Q: How does a small helical binder grip a site where exposed backbone and acidic side chains lie among hydrophobic patches? The target is the anaerobic ribonucleoside-triphosphate reductase-activating protein from Bacteroidales, and the binder has 79 residues.

Target sequence: MEESIIRVIDIVPGTSVDGPGLRTSIYVAGCRHRCAGCHNPQTWDFSQGVEMTVSDIMEVIEENGFNVTLTGGDPLYSLPAITPLVIAVAKAGYTIWLYTGFTYSRLLELPGIEKILPYIEAIVDGPFEADKRDASLHFRGSSNQRIIDVKKSLASGEVVTFEY

Starting binder: MKEKTKELIEELSKEMIEKVRESGFKDLDEFDFKGRKFQKYYYLKAKRKAKERGLTKKDLVEVAKALNGTLERLRKEVQ

In silico complex, binder last:
Amino acid sequence: MEESIIRVIDIVPGTSVDGPGLRTSIYVAGCRHRCAGCHNPQTWDFSQGVEMTVSDIMEVIEENGFNVTLTGGDPLYSLPAITPLVIAVAKAGYTIWLYTGFTYSRLLELPGIEKILPYIEAIVDGPFEADKRDASLHFRGSSNQRIIDVKKSLASGEVVTFEY
Amino acid sequence: MKEKTKELIEELSKEMIEKVRESGFKDLDEFDFKGRKFQKYYYLKAKRKAKERGLTKKDLVEVAKALNGTLERLRKEVQ
């Protein structure tokens, strides 16, 4: 079987802005949300970045040894491609944060989402909204976004958030 | 904190502050975009120099946290 291919704009090891502690942030190409004031408009184009296999990406993650954040454009527009990566990262013992412009209720309707949710610690959901920007927020840019505790949300059937 | 780790933090922080300020930015969005690139550049530079100086991975983590903190302080100046 051919290994999954992911278009990666950038990998930023040792960052503190996309989740707790130091993380390796993986910027996946492609987004259709097109939020006004988006921090990463260069990531909207699905043809940006370079093709990397799951093995290529895991090599970078393992060399640095930090927990992982998936971001970019929006990784959920590449859900089939990122699914093997999510599983590989989690099985290697790293926690996973995922940034998406989908709200939690909307992303639950995406075909195949159930294959990754058990492996994700947190989802930062919702589009960036410039009129709700709040520079004091941790790990999110605008007040409409939430930091979803995925494990507790799945267990309770209600949205549960982390307090940061 | 080891003296060598403190020296590396001081060296790289001073350089990063100078480079960030020289690059210029019009607002917080531009700062966050450029800041991500500065953070990556300086993390990789810190990793290389830490290895050259015989510092451990734990020491590198201390350097990286300090540099990230410096960048956050600069971000607050944008206001």
């Amino acid at each position: 079987m051919e290994e999954s291919i992911i278009r990666v704009i950038d990998i930023v090891p040792g960052t503190s802005v996309d989740g707790p502690g130091l993380r390796t942030s993986i910027y996946v190409a492609g987004c259709r949300h097109r939020c006004a004031g988006c921090h990463n408009p260069q990531t909207w184009d699905f043809s940006q970045g370079v093709e990397m296999t799951v093995s290529d990406i895991m090599e970078v993650i393992e060399e640095n040894g930090f927990n992982v954040t998936l971001t970019g454009g929006d990784p959920l527009y590449s859900l089939p491609a990122i699914t093997p990566l999510v599983i590989a990262v989690a099985k290697a013992g790293y926690t996973i944060w995922l940034y998406t412009g989908f709200t939690y209720s909307r992303l639950l309707e995406l075909p195949g989402i159930e294959k990754i949710l058990p492996y994700i610690e947190a989802i930062v959901d919702g589009p960036f909204e410039a009129d709700k920007r709040d520079a004091s927020l941790h790990f999110r840019g605008s007040s409409n976004q939430r930091i979803i505790d995925v494990k507790k949300s799945l267990a309770s059937g209600e949205v549960v958030t982390f307090e940061y | 904190m080891k003296e060598k780790t403190k020296e590396l933090i001081e060296e790289l922080s001073k350089e990063m502050i100078e480079k960030v300020r020289e690059s210029g930015f019009k607002d917080l969005d531009e700062f966050d975009f450029k800041g991500r690139k500065f953070q990556k550049y300086y993390y990789l530079k810190a990793k290389r120099k830490a290895k050259e100086r015989g510092l451990t991975k734990k020491d590198l983590v201390e350097v990286a946290k300090a540099l990230n903190g410096t960048l956050e302080r600069l971000r607050k100046e944008v206001q």

A: It has to cover nonpolar surface while finding partners for the polar groups it takes away from water. Every structure and outcome here is a computed prediction, and none comes from an assay. Each mutant is compared with the parent, meaning the best design so far.

Q: What happens with D29S and R36K in the binder's second helix, plus R75L in its third?

A: The mutant ranks far worse. In the parent, Asp29 hydrogen-bonds to target His39 and pairs with target Arg133, Arg36 contacts target Tyr27 and Asn40, and Arg75 bonds to the backbone of target Ala135. The mutant cannot be placed reliably, so which change matters is unclear.

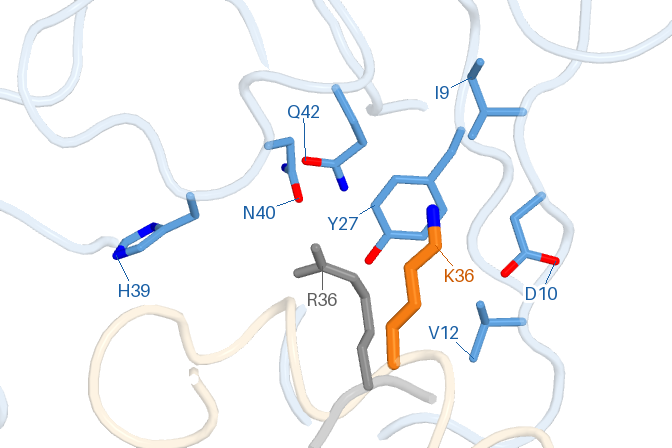
R36K on the parent's pose near target Tyr27 and Asn40, with the old side chain gray, the new one orange and target residues blue. In every panel, a dashed line is a polar contact in that particular model; the description keeps to bonds found in a majority of the models.

Q: And D29E with Q39I, both in the second helix?

A: This also ranks far worse, with no dependable pose. The binder's Gln39 hydrogen-bonds to the backbone of target Pro13 and Gly14, which an isoleucine side chain cannot do. Glutamate keeps the charge at 29 but moves it outward, so either mutation could be responsible.

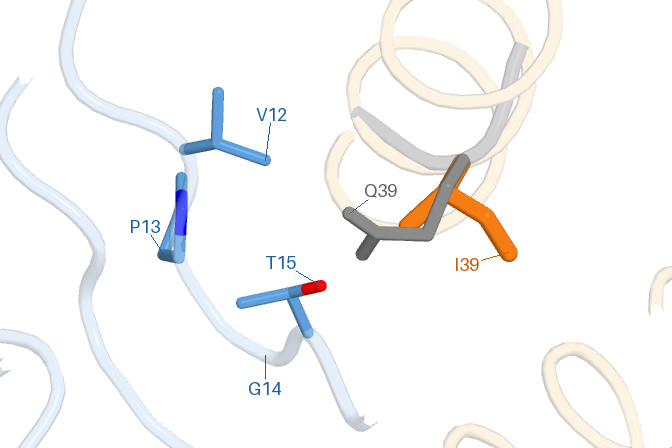
Q39I overlaid on the parent's pose beside target Pro13, Gly14 and Thr15.

Q: What about F25P in a loop, with L44Y and K49L in the second helix?

A: It ranks better and becomes the parent. Leu44 only grazes target Pro13, whereas Tyr44 packs against it, and neighbouring Tyr43 gains packing on target Asn64. Aromatic rings sit well against proline, which may explain the gain, though positions 25 and 49 could contribute without steadily touching the target.

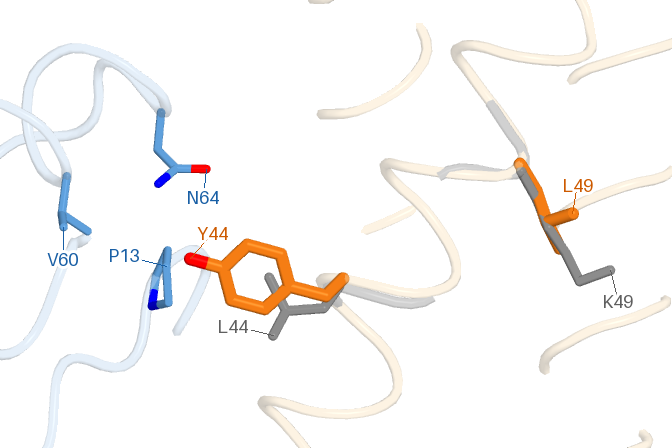
L44Y and K49L with target Pro13, Val60 and Asn64.

Q: How do D29Y, F33G and Q39S fare along the second helix?

A: They rank far worse, and the binder shifts. In this parent, Phe33 lies against target Ile9, Asp10, Tyr27 and Gln42; glycine gives that up and may loosen the helix. Ser39 loses the packing on target Thr15, and Lys40 loses its bond to target Ile11. Neither the parent's Asp29 nor Tyr29 holds a steady contact.

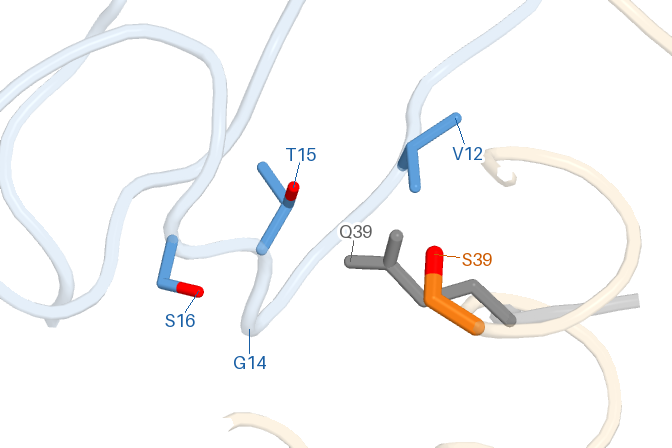
Q39S with target Val12, Gly14, Thr15 and Ser16.

Q: Suppose two lysines on that helix change, as K40Y and K47H?

A: The result ranks far worse and has no reliable placement. Lys40 forms a salt bridge with target Asp10 and bonds to the backbone of target Ile11, while Lys47 pairs with target Glu63. Losing positive charge opposite both acids is a likely cause.

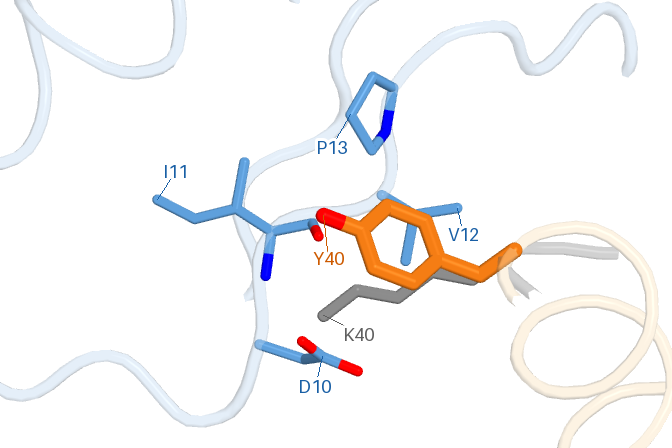
K40Y on the parent's pose near target Asp10, Ile11 and Val12.

Q: What do F33P, R36K and K37R do to the same helix?

A: Together they rank far worse. Pro33 trades the broad phenylalanine packing for a contact with target His39, and proline may distort the helix. Lys36 still rests on target Tyr27 but lacks arginine's hydrogen bond to it and salt bridge to target Asp18. Arg37 drops Lys37's pairing with target Asp10.

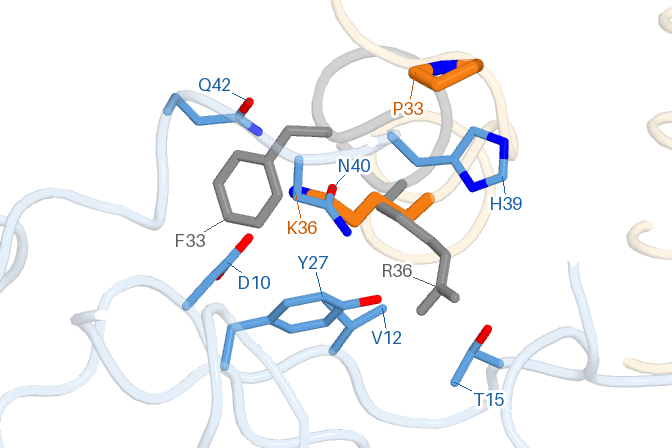
R36K and F33P with target Asp10, Tyr27, His39 and Gln42.

Q: And E30D, Q39N and K47R, also in the second helix?

A: The mutant ranks far worse, and its pose is uncertain. Glu30 has no steady target partner, so suspicion falls on shortening Gln39 beside target Thr15 or reshaping Lys47 beside target Glu63 and Asn64. Similar chemistry need not mean similar fit.

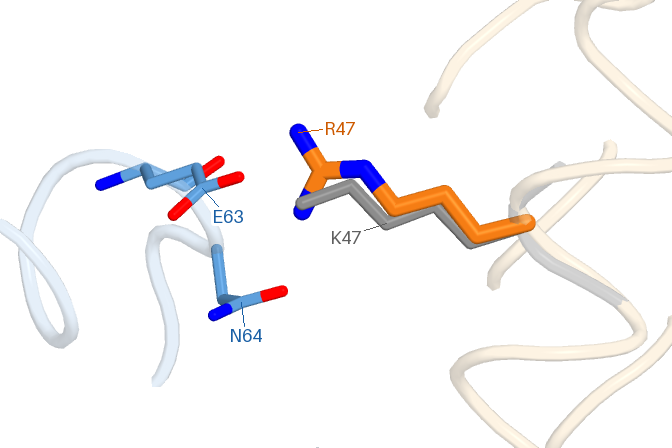
K47R laid onto the parent's pose by target Glu63 and Asn64.

Q: In the third helix, what comes of K65T with N68H?

A: That pair ranks worse. His68 keeps asparagine's hydrogen bonds to target Gly14 and Ser16 and adds packing. However, Thr65 hardly reaches target Leu22, where the long lysine rests, and binder Gln39 loses target Thr15. Those losses may outweigh the addition.

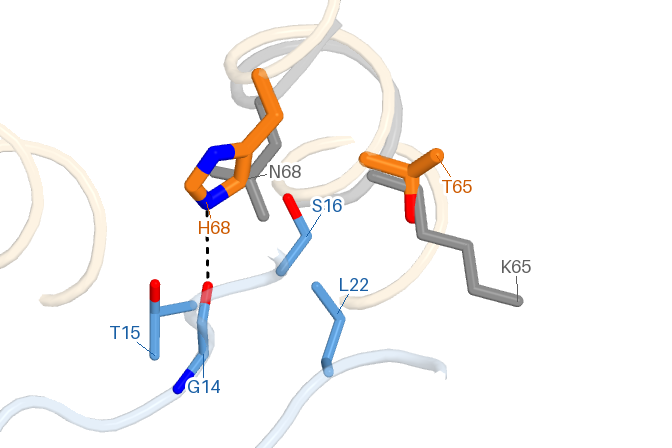
N68H and K65T with target Gly14, Thr15, Ser16 and Leu22.

Q: What if R36K is paired with R75M?

A: It ranks worse, and the contacts do not explain why. Here Lys36 keeps arginine's interactions with target Asp18 and Tyr27, and position 75 has no lasting contact in either parent or mutant.

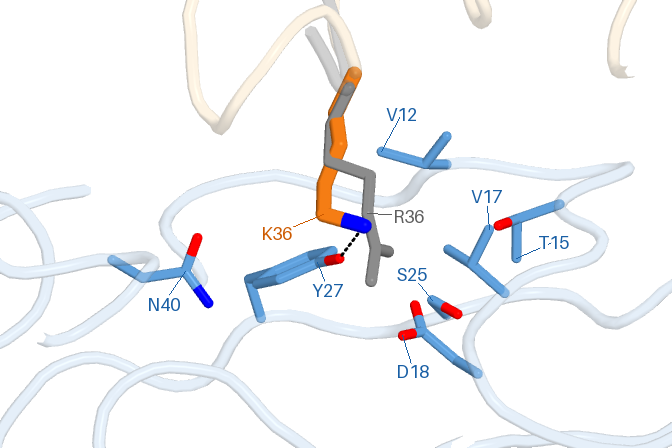
R36K with target Asp18, Tyr27 and Asn40.

Q: How about replacing three second-helix aromatics through F31H, F33L and Y43I?

A: This ranks far worse, with no trustworthy pose. Phe31 only brushes the target, but Phe33 packs widely, and Tyr43 lies against target Pro13, Gly14 and Phe66 while hydrogen-bonding to target Asn64. Smaller aliphatic side chains probably cannot stand in for these rings.

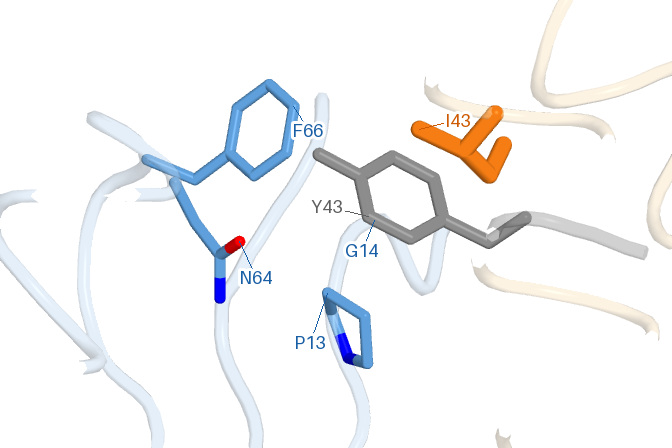
Y43I with target Pro13, Gly14, Asn64 and Phe66.

Q: What follows from R36V and K65I?

A: The ranking is far worse, and no clear binding mode emerges. Valine has neither the reach nor the charge that Arg36 offers target Asp18. Isoleucine also replaces the lysine resting on target Leu22, so the effects cannot be separated.

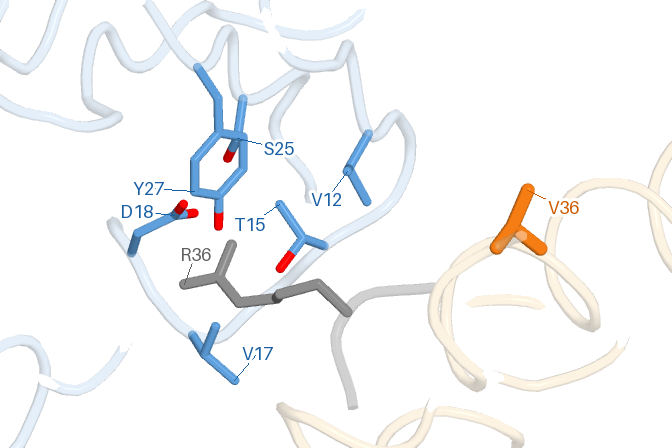
R36V on the parent's pose near target Val12, Asp18 and Tyr27.

Q: And R36L and Q39H, with V61M in the third helix?

A: Again the mutant ranks far worse, without a convincing pose. Leucine cannot make Arg36's polar bonds, a plausible cost. The other mutations alter side chains that pack against target Thr15 and Leu22, and may add to it.

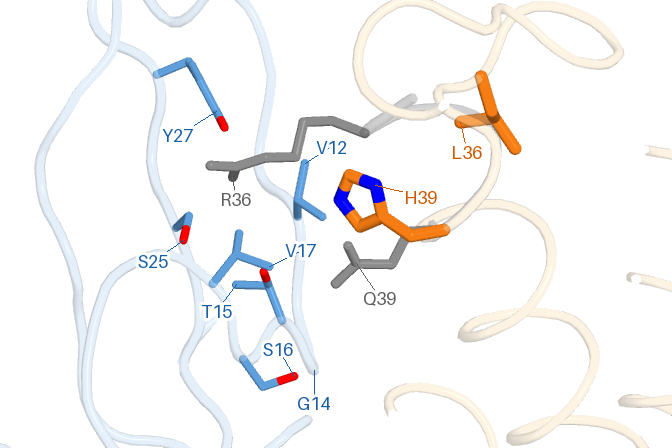
R36L and Q39H overlaid on the parent's pose near target Thr15 and Tyr27.

Q: Where does E30D with V61A land?

A: It ranks about the same, so the parent stays. Position 30 has no steady contact either way. Ala61 largely withdraws from target Leu22, but the binder's Ala64 now packs there, perhaps compensating.

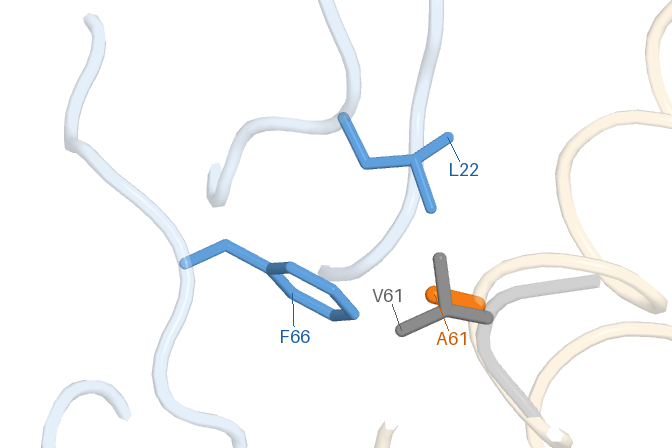
V61A with target Leu22 and Phe66.

Q: What about F33M, Y44L and N68V?

A: They rank far worse. Met33 holds no steady contact, Leu44 just skims target Pro13, and Val68 touches target Ser16 without asparagine's hydrogen bonds. Binder residues 29, 39 and 75 gain contacts, but Lys40 loses its backbone bond and Val61 its packing. The new contacts seem a poor exchange.

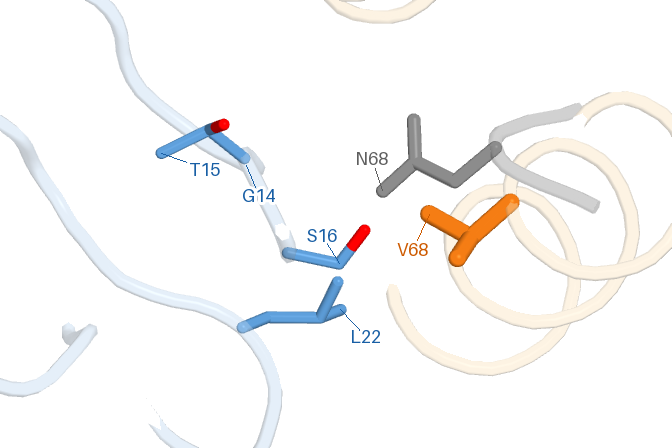
N68V with target Gly14, Thr15 and Ser16.

Q: How does E30L with Y43V compare?

A: It ranks far worse and cannot be positioned with confidence. Since Glu30 makes no steady contact, the likelier cause is removing Tyr43's ring and hydroxyl from the target patch around Pro13, Asn64 and Phe66.

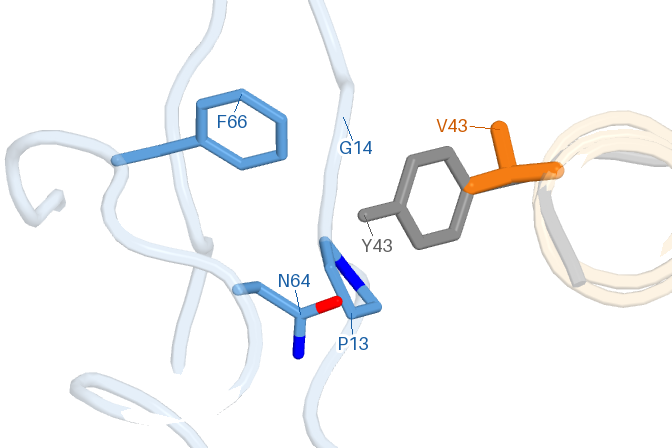
Y43V on the parent's pose with target Pro13, Gly14, Asn64 and Phe66.

Q: And Y44I with V61T?

A: This mutant, too, ranks far worse. Ile44 loses the packing on target Pro13, and Thr61 only brushes target Leu22 and Phe66. Alanine's apparent tolerance at 61 points toward the missing tyrosine, although a polar threonine beside hydrophobic residues could also cost something.

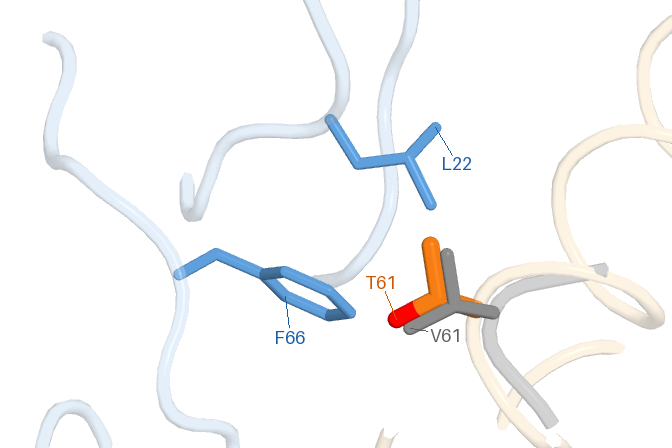
V61T with target Leu22 and Phe66.

Q: What does D29Y do alongside Q39L?

A: The pair ranks better and is carried forward. Where the parent's Asp29 has no steady partner, Tyr29 packs against target Gly37, His39 and Phe128. Leu39 keeps the contact with target Thr15, Arg36 gains a bond to target Asn40, and Asn68 adds contacts with target Thr15 and Ser16. The added ring packing probably helps, but Tyr29 makes none alongside F33G and Q39S, so its value seems to depend on its neighbours.

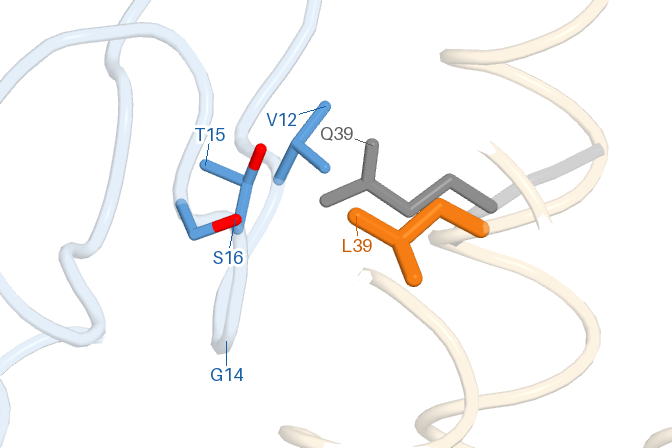
Q39L with target Val12, Gly14, Thr15 and Ser16.

Q: From that parent, what happens with K40L and R75N?

A: The mutant ranks far worse, with no settled pose. Arg75 scarcely meets target Ala135, whereas Lys40 packs against target Val12, pairs with target Asp10 and bonds to the backbone of target Ile11. Leucine could supply only the packing, which suggests that the amine matters.

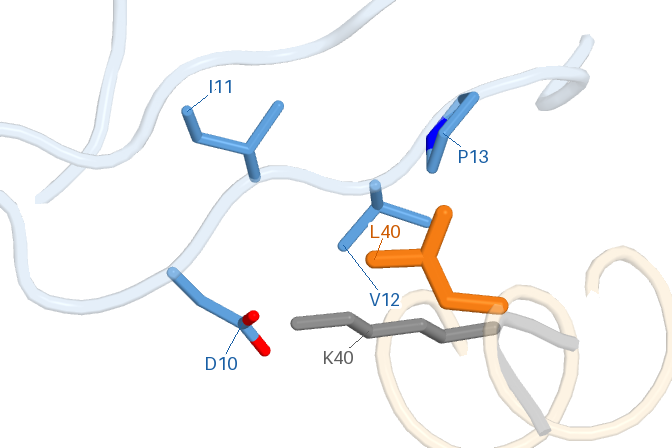
K40L laid onto the parent's pose near target Asp10, Ile11 and Val12.

Q: Which design is best overall?

A: The one carrying F25P, D29Y, Q39L, L44Y and K49L. It ranks far better than the start, and its interface is predicted with confidence.

Final binder: MKEKTKELIEELSKEMIEKVRESGPKDLYEFDFKGRKFLKYYYYKAKRLAKERGLTKKDLVEVAKALNGTLERLRKEVQ

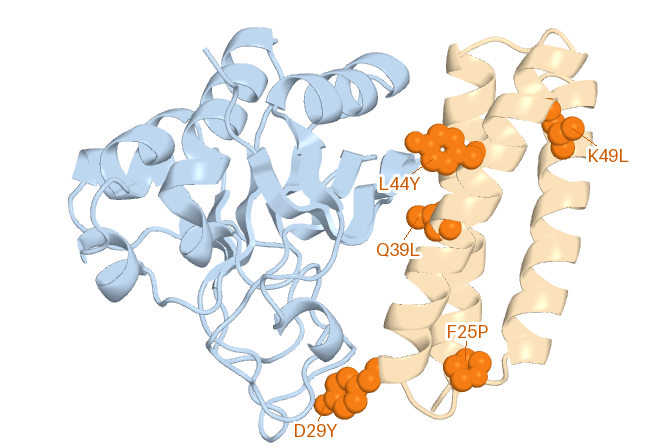
The whole final complex, with the target pale blue, the binder pale orange and side chains that differ from the start as orange spheres.

Q: So what does this target want from a binder?

A: The predictions favor a second helix that combines positive charges with aromatic rings. Lysines at 37 and 40 face target Asp10, lysine at 47 faces target Glu63, and arginine at 36 bonds to target Tyr27 and Asn40. Phe33 packs by target Gln42, while Tyr43 and Tyr44 cover the area around target Pro13. Tyrosine at 29 and leucine at 39 are favored as a pair. On the third helix, Asn68 bonds to target Gly14 and Ser16, and the long Lys65 reaches target Leu22.

The predictions disfavor mutants that shrink those rings, strip those charges or put glycine or proline at 33. Even those swapping lysine and arginine rank worse. Because every mutation comes with others, each preference at a single position remains an inference.